The binder covers a largely helical surface on a bacterial SIS domain-containing protein. One target helix presents a run of valines and leucines, with charged residues toward one end, and a second contributes a phenylalanine among glutamates and an arginine. A 73-residue minibinder meets this surface with its β-strands and one helix. All structures and outcomes here are computed, so they describe predicted binding rather than measurements.

Target sequence: MALKNKIEHHINNFFEIVKNAEVTINDDKVSQEEWFFRVITCLNELRKTGKNLYFLGNGASASIAAHFAADFTKNASISSFTPTEGALLTCFSNDYSYEEAYMQILNKVMRNGDGLIAISSSGASKNVVNAAKYVKENFDNSPVITFTAFKEDNSLRKLGDYNLYLNSGEYSFAESGHAYYLHLLTDLFCNQEMERLSEVVSVLLRTVD

Starting binder: GKELLMEVTFDGNIVLLVQDPQGNLEMQIVASSEEEAEKLAEFYGRMLRGLVDLTIEPDEENDWWLVVARKAR

Predicted complex (target, then binder):
Amino acid sequence: MALKNKIEHHINNFFEIVKNAEVTINDDKVSQEEWFFRVITCLNELRKTGKNLYFLGNGASASIAAHFAADFTKNASISSFTPTEGALLTCFSNDYSYEEAYMQILNKVMRNGDGLIAISSSGASKNVVNAAKYVKENFDNSPVITFTAFKEDNSLRKLGDYNLYLNSGEYSFAESGHAYYLHLLTDLFCNQEMERLSEVVSVLLRTVD
Amino acid sequence: GKELLMEVTFDGNIVLLVQDPQGNLEMQIVASSEEEAEKLAEFYGRMLRGLVDLTIEPDEENDWWLVVARKAR
């Protein structure tokens, strides 16, 4: 196969994988339109109530987590963090284990209403799955948003309140696609019409005492 | 009467947040026809499934239709 054809095939495959992202709210398949609106509304509530958003991943997904913690803080005005500073991560990894480190960090810093964005190509990384499970079991009103790929029935996807799944076994497509969709999320969140509608919905849904 | 708290435009439709004298809130999406109201109710019903109750109401005074969303109990 000529090099030009290999390049074009790779690009076309990436486009198809991204275009066909499957999104769920809990176990229900929904449209991307519904998913993004619900996630944006959820994130607007976090912003309005002063809650924190935590981003987690490994390897390239840790880099993606770190970038979007910065991007959401800067552009979305949501206090966002990734707990991967070297002293913090090595302390918890050494004293507990690598697979428990994120969970144990969240035990110390997370509060009810804070959110979690968990990014894992396999959806099976133990440290990320343990953290997501811990949040689901121990915090009230704390949304868990997942970005996964590889196996359709991966553990992380089953734990999330809002899930985006890319049907690919390739790290390059999964990682690039997750980064793309996180950029799309911030672009839509900062869209003026989306922001104003999300505010209406957030006010509508608040409890009036 | 109902007090208007917010007015926004989304995807070409006016969306209102209003409050009655008892403090209850509702969101109203303005539609130009019953057919549009039905499509909007389907859309917002999916987007807010489990979070709101939706009704479609004609507004004969203004010759339009309203999709009305209230927080689910």

Mutations always refer to the binder. Each variant is built on the best design so far and compared with it, beginning with the starting binder.

## Variant 1: F10W/V15L/L25M

Q: Does F10W/V15L/L25M leave the binder's predicted affinity intact?

A: No, predicted affinity drops. On the binder's first strand, Phe10 rests against the target's Glu193, Met194 and Leu197, whereas tryptophan misses Met194. On the second strand, Val15 sits against target Leu197, which the longer leucine only grazes. Met25, on the third strand, keeps the leucine's contacts with target Val203 and Leu204.

The binder also loses the backbone hydrogen bond from Asp11 to target Glu193, and the contact between Tyr44 and target Leu197. Larger side chains may fit this corner less snugly, though the three mutations cannot be judged separately. The starting design stays.

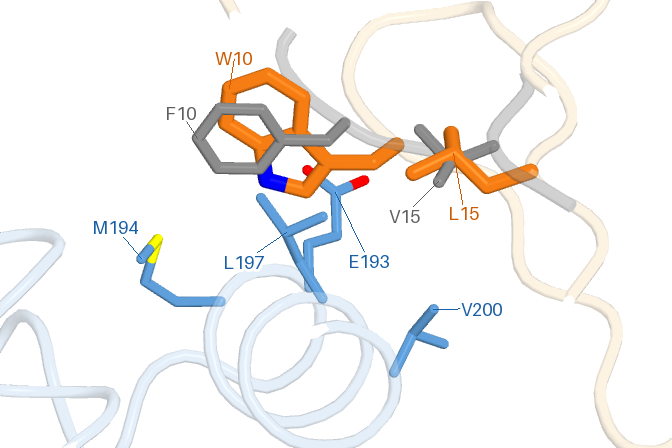
F10W and V15L beside target Glu193, Met194, Leu197 and Val200, with old side chains in gray, new ones in orange and target residues in blue. These views use one predicted model apiece and draw its polar contacts as dashes; a bond that most other predictions lack is treated as absent in the text.

## Variant 2: G23D/L25E

Q: Is G23D/L25E predicted to raise, lower or preserve binding?

A: It lowers predicted binding sharply, and no reliable pose emerges. Both positions lie on the binder's third strand. Gly23 has no lasting contact with the target, but Leu25 covers target Val203 and Leu204. A glutamate there would press a charge against hydrocarbon that cannot replace the water around it. That is a plausible cause, although losing the flexible glycine could also strain the fold. Neither mutation is kept.

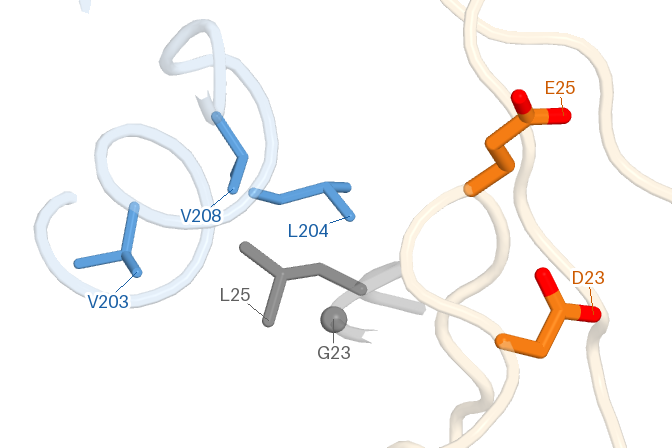
L25E and G23D near target Val203, Leu204 and Val208, with the variant laid onto the earlier design's pose.

## Variant 3: L25A/M47R

Q: What is your verdict on L25A/M47R: a help, a hindrance or neither for predicted binding?

A: A major hindrance, with the modelled binder's placement left uncertain. Alanine removes most of the side chain that Leu25 lays on target Val203 and Leu204. In the binder's helix, Met47 lies against target Glu33 and Phe37. Arginine might seem a natural partner for that glutamate, but it also brings a charge beside the aromatic ring. The pair probably weakens two nonpolar contacts at once, and it is discarded.

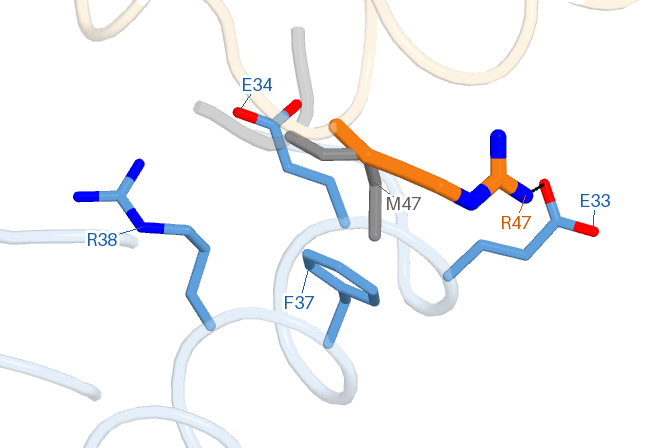
M47R with target Glu33, Glu34, Phe37 and Arg38.

## Variant 4: M6L/E26S/M47K

Q: True or false: M6L/E26S/M47K weakens predicted binding.

A: True, it is predicted to become much weaker. Met6, on the binder's first strand, reaches target Glu199 and Val200, while leucine reaches only Val200. Position 26, on the third strand, just brushes target Leu204 as either glutamate or serine. Lys47 still lies against target Phe37 and forms a hydrogen bond to the backbone of target Glu33, but the binder's Lys71 loses its hydrogen bond to target Thr207.

A new hydrogen bond evidently does not guarantee a gain. Both positive residues tried at position 47 appear in weaker variants, which suggests, without isolating the effect, that uncharged methionine suits it better. The starting design remains the best so far.

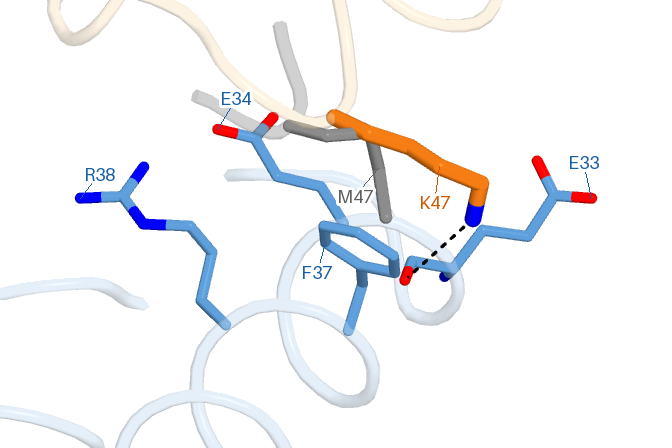
M47K with target Glu33, Glu34, Phe37 and Arg38.

## Variant 5: L17Y/K71M

Q: May I ask whether predicted binding goes down after L17Y/K71M?

A: Yes, it goes far down, and the complex has no dependable pose. Leu17, on the binder's second strand, nestles among target Val200, Val203 and Leu204. Tyrosine's rigid ring and hydroxyl may be hard to accommodate there. Lys71, on the fifth strand, lies along target Leu205 and hydrogen-bonds to its backbone and to target Thr207. Methionine can imitate lysine's hydrocarbon stem but lacks the amino group for those bonds. Either change could contribute, and both are dropped.

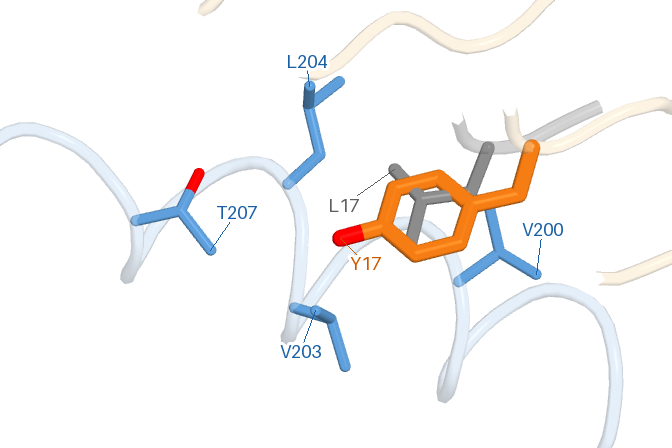
L17Y with target Val200, Val203, Leu204 and Thr207.

## Variant 6: F43I/R49Y/A69G

Q: Does the binder's expected affinity survive F43I/R49Y/A69G?

A: No, expected affinity falls steeply, and the binder cannot be placed with confidence. Beforehand, Phe43 in the binder's helix leans on target Glu33, Arg49 in the following loop skims target Val30 and Arg38, and Ala69 on the fifth strand skims target Leu204. Such modest contacts do not explain so large a loss. Glycine tends to destabilize strands and isoleucine is β-branched, so the binder's own structure may suffer. The variant is set aside.

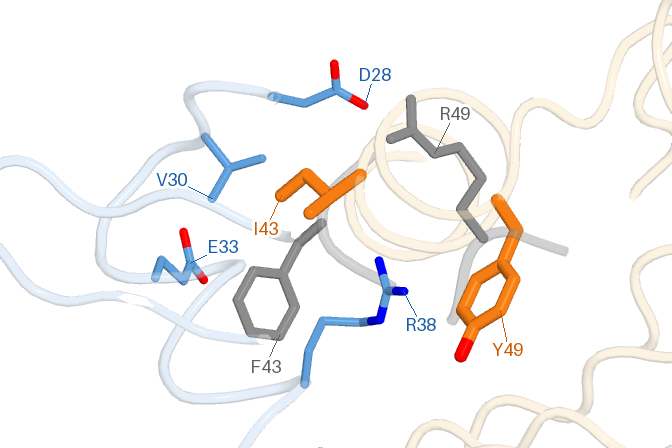
R49Y and F43I with target Asp28, Val30, Glu33 and Arg38.

## Variant 7: R49L/A69D

Q: Indicate whether R49L/A69D raises, lowers or preserves computed binding.

A: It lowers computed binding greatly, again without a trustworthy pose. Leucine removes the charge from the binder's loop near target Val30 and Arg38, while aspartate adds one where Ala69 lightly meets target Leu204. A carboxylate beside that leucine could be costly, so even a faint contact may limit which side chains fit. The share due to each mutation is unknown, and the starting design stands.

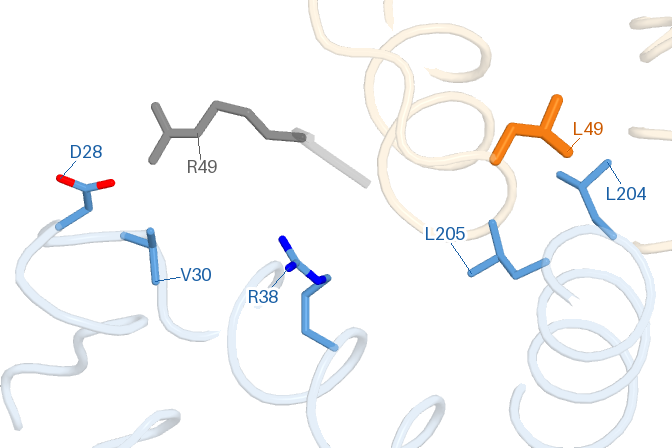
R49L with target Asp28, Val30, Arg38, Leu204 and Leu205, with the variant laid onto the earlier design's pose.

## Variant 8: T55S/W64R

Q: Would you call T55S/W64R a help, a hindrance or neither for modelled binding?

A: A help, as modelled binding clearly improves. Positions 55 and 64, on the binder's fourth and fifth strands, make no sustained contact with the target before or after, so direct contacts do not explain the gain. Replacing a bulky aromatic with a charged residue and trimming a threonine might affect how the sheet settles. Both mutations are carried forward in the new best design so far.

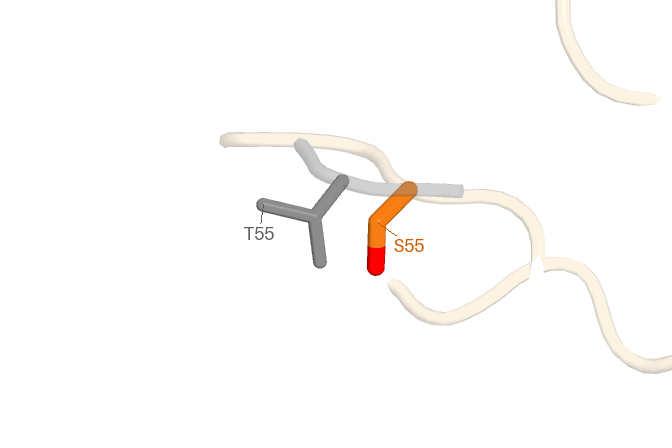
T55S, with no target residue close enough to be drawn.

## Variant 9: M6F/Y44F/L51Q

Q: True or false: M6F/Y44F/L51Q is expected to make a weaker binder.

A: True, it is expected to be far weaker. Phe6 keeps target Val200 but loses Glu199, as leucine did, hinting that methionine's flexible reach is useful. In the binder's helix, Phe44 meets target Leu197 just as tyrosine does. In the loop, Leu51 touches target Arg38 and Leu205, whereas glutamine retains only Leu205 and offers it a polar amide. These changes may add up, but none is tested alone. The T55S/W64R design stays.

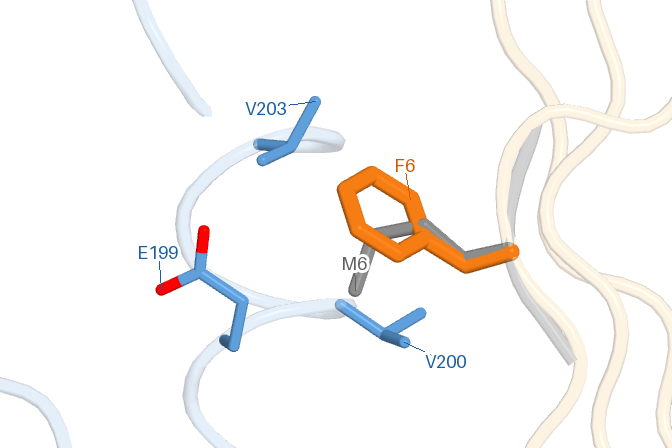
M6F with target Glu199, Val200 and Val203.

## Variant 10: M27H/R49Y

Q: After M27H/R49Y, is predicted binding going down?

A: Yes, it goes down heavily, and no convincing pose is found. Met27, on the binder's third strand, rests on target Val200, a nonpolar partner poorly matched to histidine's polar ring. In the best design so far, the binder's Arg49 forms a salt bridge with target Glu34, which tyrosine cannot reproduce. Every replacement of Arg49 has accompanied a large loss, though always alongside other mutations. This pair is not retained.

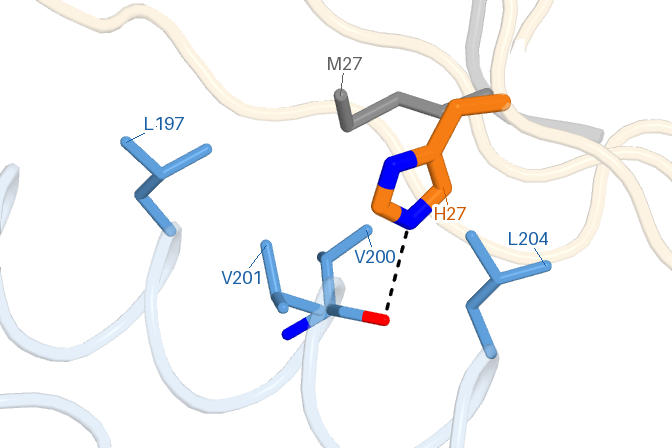
M27H with target Leu197, Val200, Val201 and Leu204.

## Variant 11: L25F/Y44P/R46W

Q: Is computed affinity left intact by L25F/Y44P/R46W?

A: No, computed affinity drops a long way. Phe25 keeps target Val203 and Leu204 and adds Val208. In the binder's helix, however, Pro44 gives up the tyrosine's contact with target Leu197, and Trp46 lies against target Glu33 and Glu34 where arginine made a salt bridge to Glu33.

The neighbors rearrange too: the binder's Met27 gains target Leu204 as Leu17 loses it, and Phe43 gains target Leu197. Proline disrupts helical hydrogen bonding, so a distorted helix and the missing salt bridge may outweigh the added contacts. All three mutations are left behind.

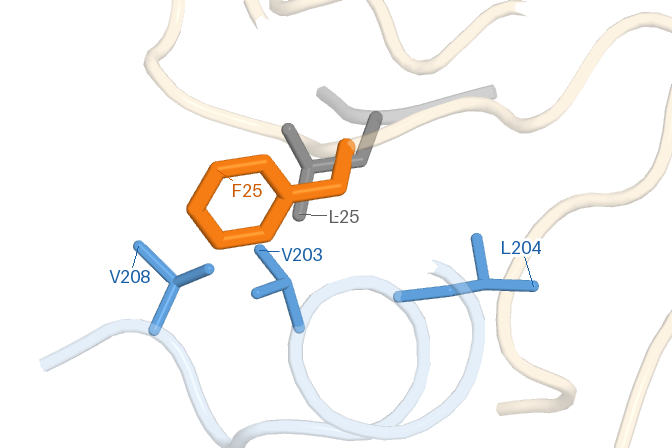
L25F with target Val203, Leu204 and Val208.

## Variant 12: L17M/A69F/K71M

Q: Does L17M/A69F/K71M raise, lower or preserve predicted binding?

A: It lowers it, by a clear margin. Met17 retains target Val200, Val203 and Leu204, and Phe69 still only grazes Leu204 despite its size. Met71 lies against target Leu204 and Leu205 but forfeits both of lysine's hydrogen bonds. Elsewhere, the binder's Met27 gains target Leu204 and Met47 gains target Glu34, while Leu25, Tyr44 and Leu48 lose target Leu204, Leu197 and Val201, respectively.

Extra nonpolar surface seems not to repay these losses. Since K71M is compatible with a defined pose here, it is probably not the whole story in variant 5. The best design so far is unchanged.

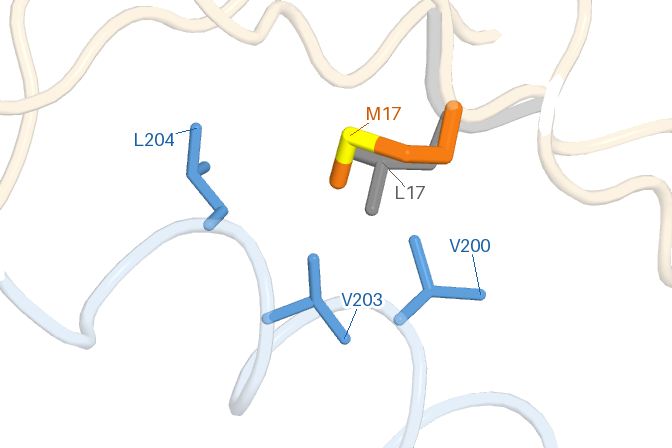
L17M with target Val200, Val203 and Leu204.

## Variant 13: G1S/E60P

Q: Your verdict on G1S/E60P, please: a help, a hindrance or neither for predicted binding?

A: Neither, really, as predicted binding is about the same. Position 1 is the binder's N-terminus and position 60 lies in a loop, and neither engages the target before or after. Loops often accommodate proline more readily than helices do, which may explain its tolerance here. With no gain, the pair is not adopted.

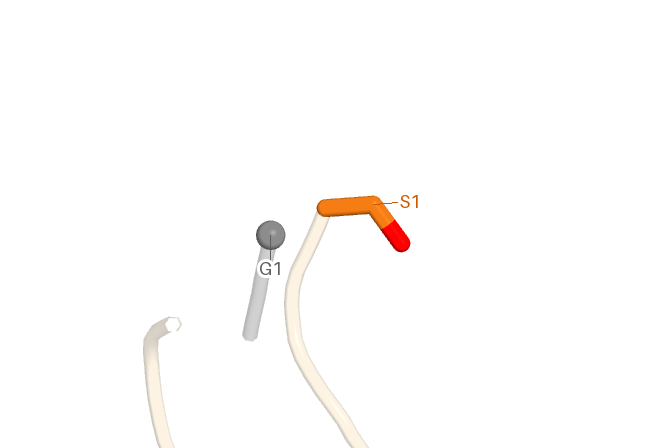
G1S, with no target residue close enough to be drawn.

## Variant 14: G1S/I29V/F43A

Q: True or false: G1S/I29V/F43A weakens modelled binding.

A: False, modelled binding becomes much stronger. The binder's terminal residue and position 29, on the third strand, stay clear of the target. Phe43 by now only brushes target Glu33, and alanine gives up even that. Meanwhile the binder's Met47, one helical turn away, gains contacts with target Glu33 and Leu197.

Removing the ring may let the methionine settle more closely, and alanine favors a helix more than the isoleucine of variant 6 does. G1S showed no benefit when paired with E60P, but the credit cannot be assigned to one mutation. All three join T55S/W64R in the new best design so far.

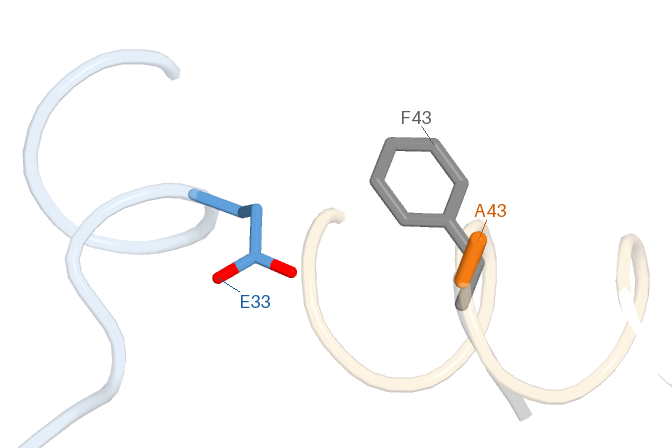
F43A with target Glu33.

## Variant 15: L25S/L48F/L51E

Q: Could you tell me whether expected binding goes down after L25S/L48F/L51E?

A: Yes, it goes down substantially. Ser25 loses target Val203 and scarcely reaches Leu204. In the binder's helix, Phe48 keeps the leucine's partners, target Phe37 and Val201. Glu51 still meets target Leu205, but now sets a charge beside it. Keeping a partner is not the same as suiting it, and poorer nonpolar coverage is a likely cause of the decline. The variant is not kept.

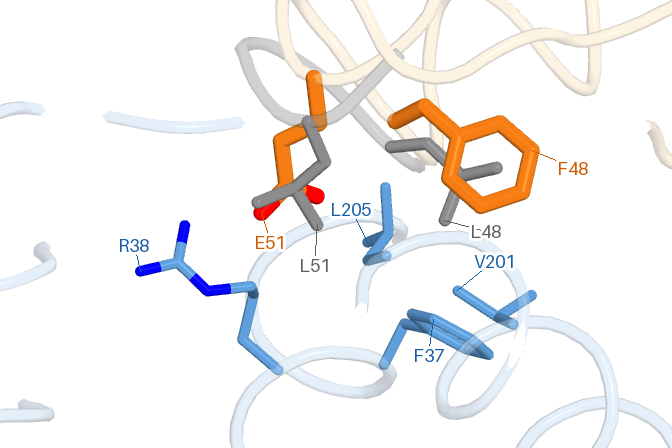
L48F and L51E with target Phe37, Arg38, Val201 and Leu205.

## Variant 16: V8R/L48K/L51P

Q: Does V8R/L48K/L51P leave predicted affinity intact?

A: No, predicted affinity plunges, and the pose becomes unreliable. Val8, on the binder's first strand, lies against target Arg196 and Val200, so arginine would bring like charges together. Lys48 would put another charge against target Phe37 and Val201. Proline would constrain the loop where Leu51 meets target Leu205. Any of these could disrupt the interface, and none is carried forward.

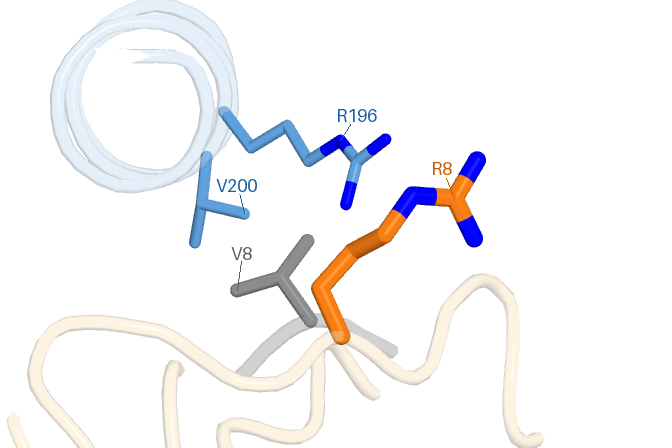
V8R with target Arg196 and Val200, with the variant laid onto the earlier design's pose.

## What the target wants

The best design overall is variant 14, which carries G1S/I29V/F43A/T55S/W64R. It has a confidently modelled interface and far better predicted binding than the start.

Final binder: SKELLMEVTFDGNIVLLVQDPQGNLEMQVVASSEEEAEKLAEAYGRMLRGLVDLSIEPDEENDRWLVVARKAR

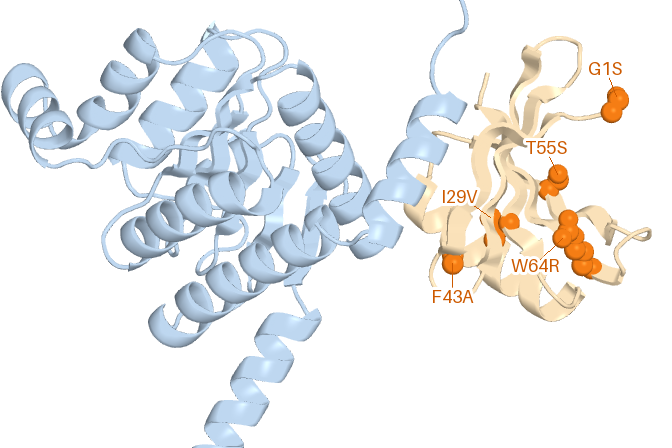
The final complex, with the target in pale blue, the binder in pale orange and side chains that differ from the start as orange spheres.

Because mutations come in groups, preferences at single positions remain inferences. The predictions favor nonpolar side chains of the original sizes along the target helix bearing Leu197, Val200, Val203 and Leu204. The binder supplies Met6, Val8, Phe10, Val15, Leu17, Leu25 and Met27 from its sheet, with Tyr44 joining from its helix. The binder's Met47 and Leu48 cover target Phe37 and reach Leu197 and Val201, respectively, while Leu51 covers target Leu205.

Around this core, the favored design keeps polar partners. The binder's Arg46 pairs with target Glu33, and Arg49 with target Asp28 and Glu34. Its Lys71 hydrogen-bonds to target Thr207 and the Leu205 backbone, and the backbone at Asp11 bonds to target Glu193.

The predictions argue against charged or polar residues on the nonpolar patch, bulkier replacements at established contacts, proline in the binder's helix and removal of the flanking arginines or lysine. They favor preserving this interface while adjusting positions that touch the target little or not at all, including a small alanine at binder position 43.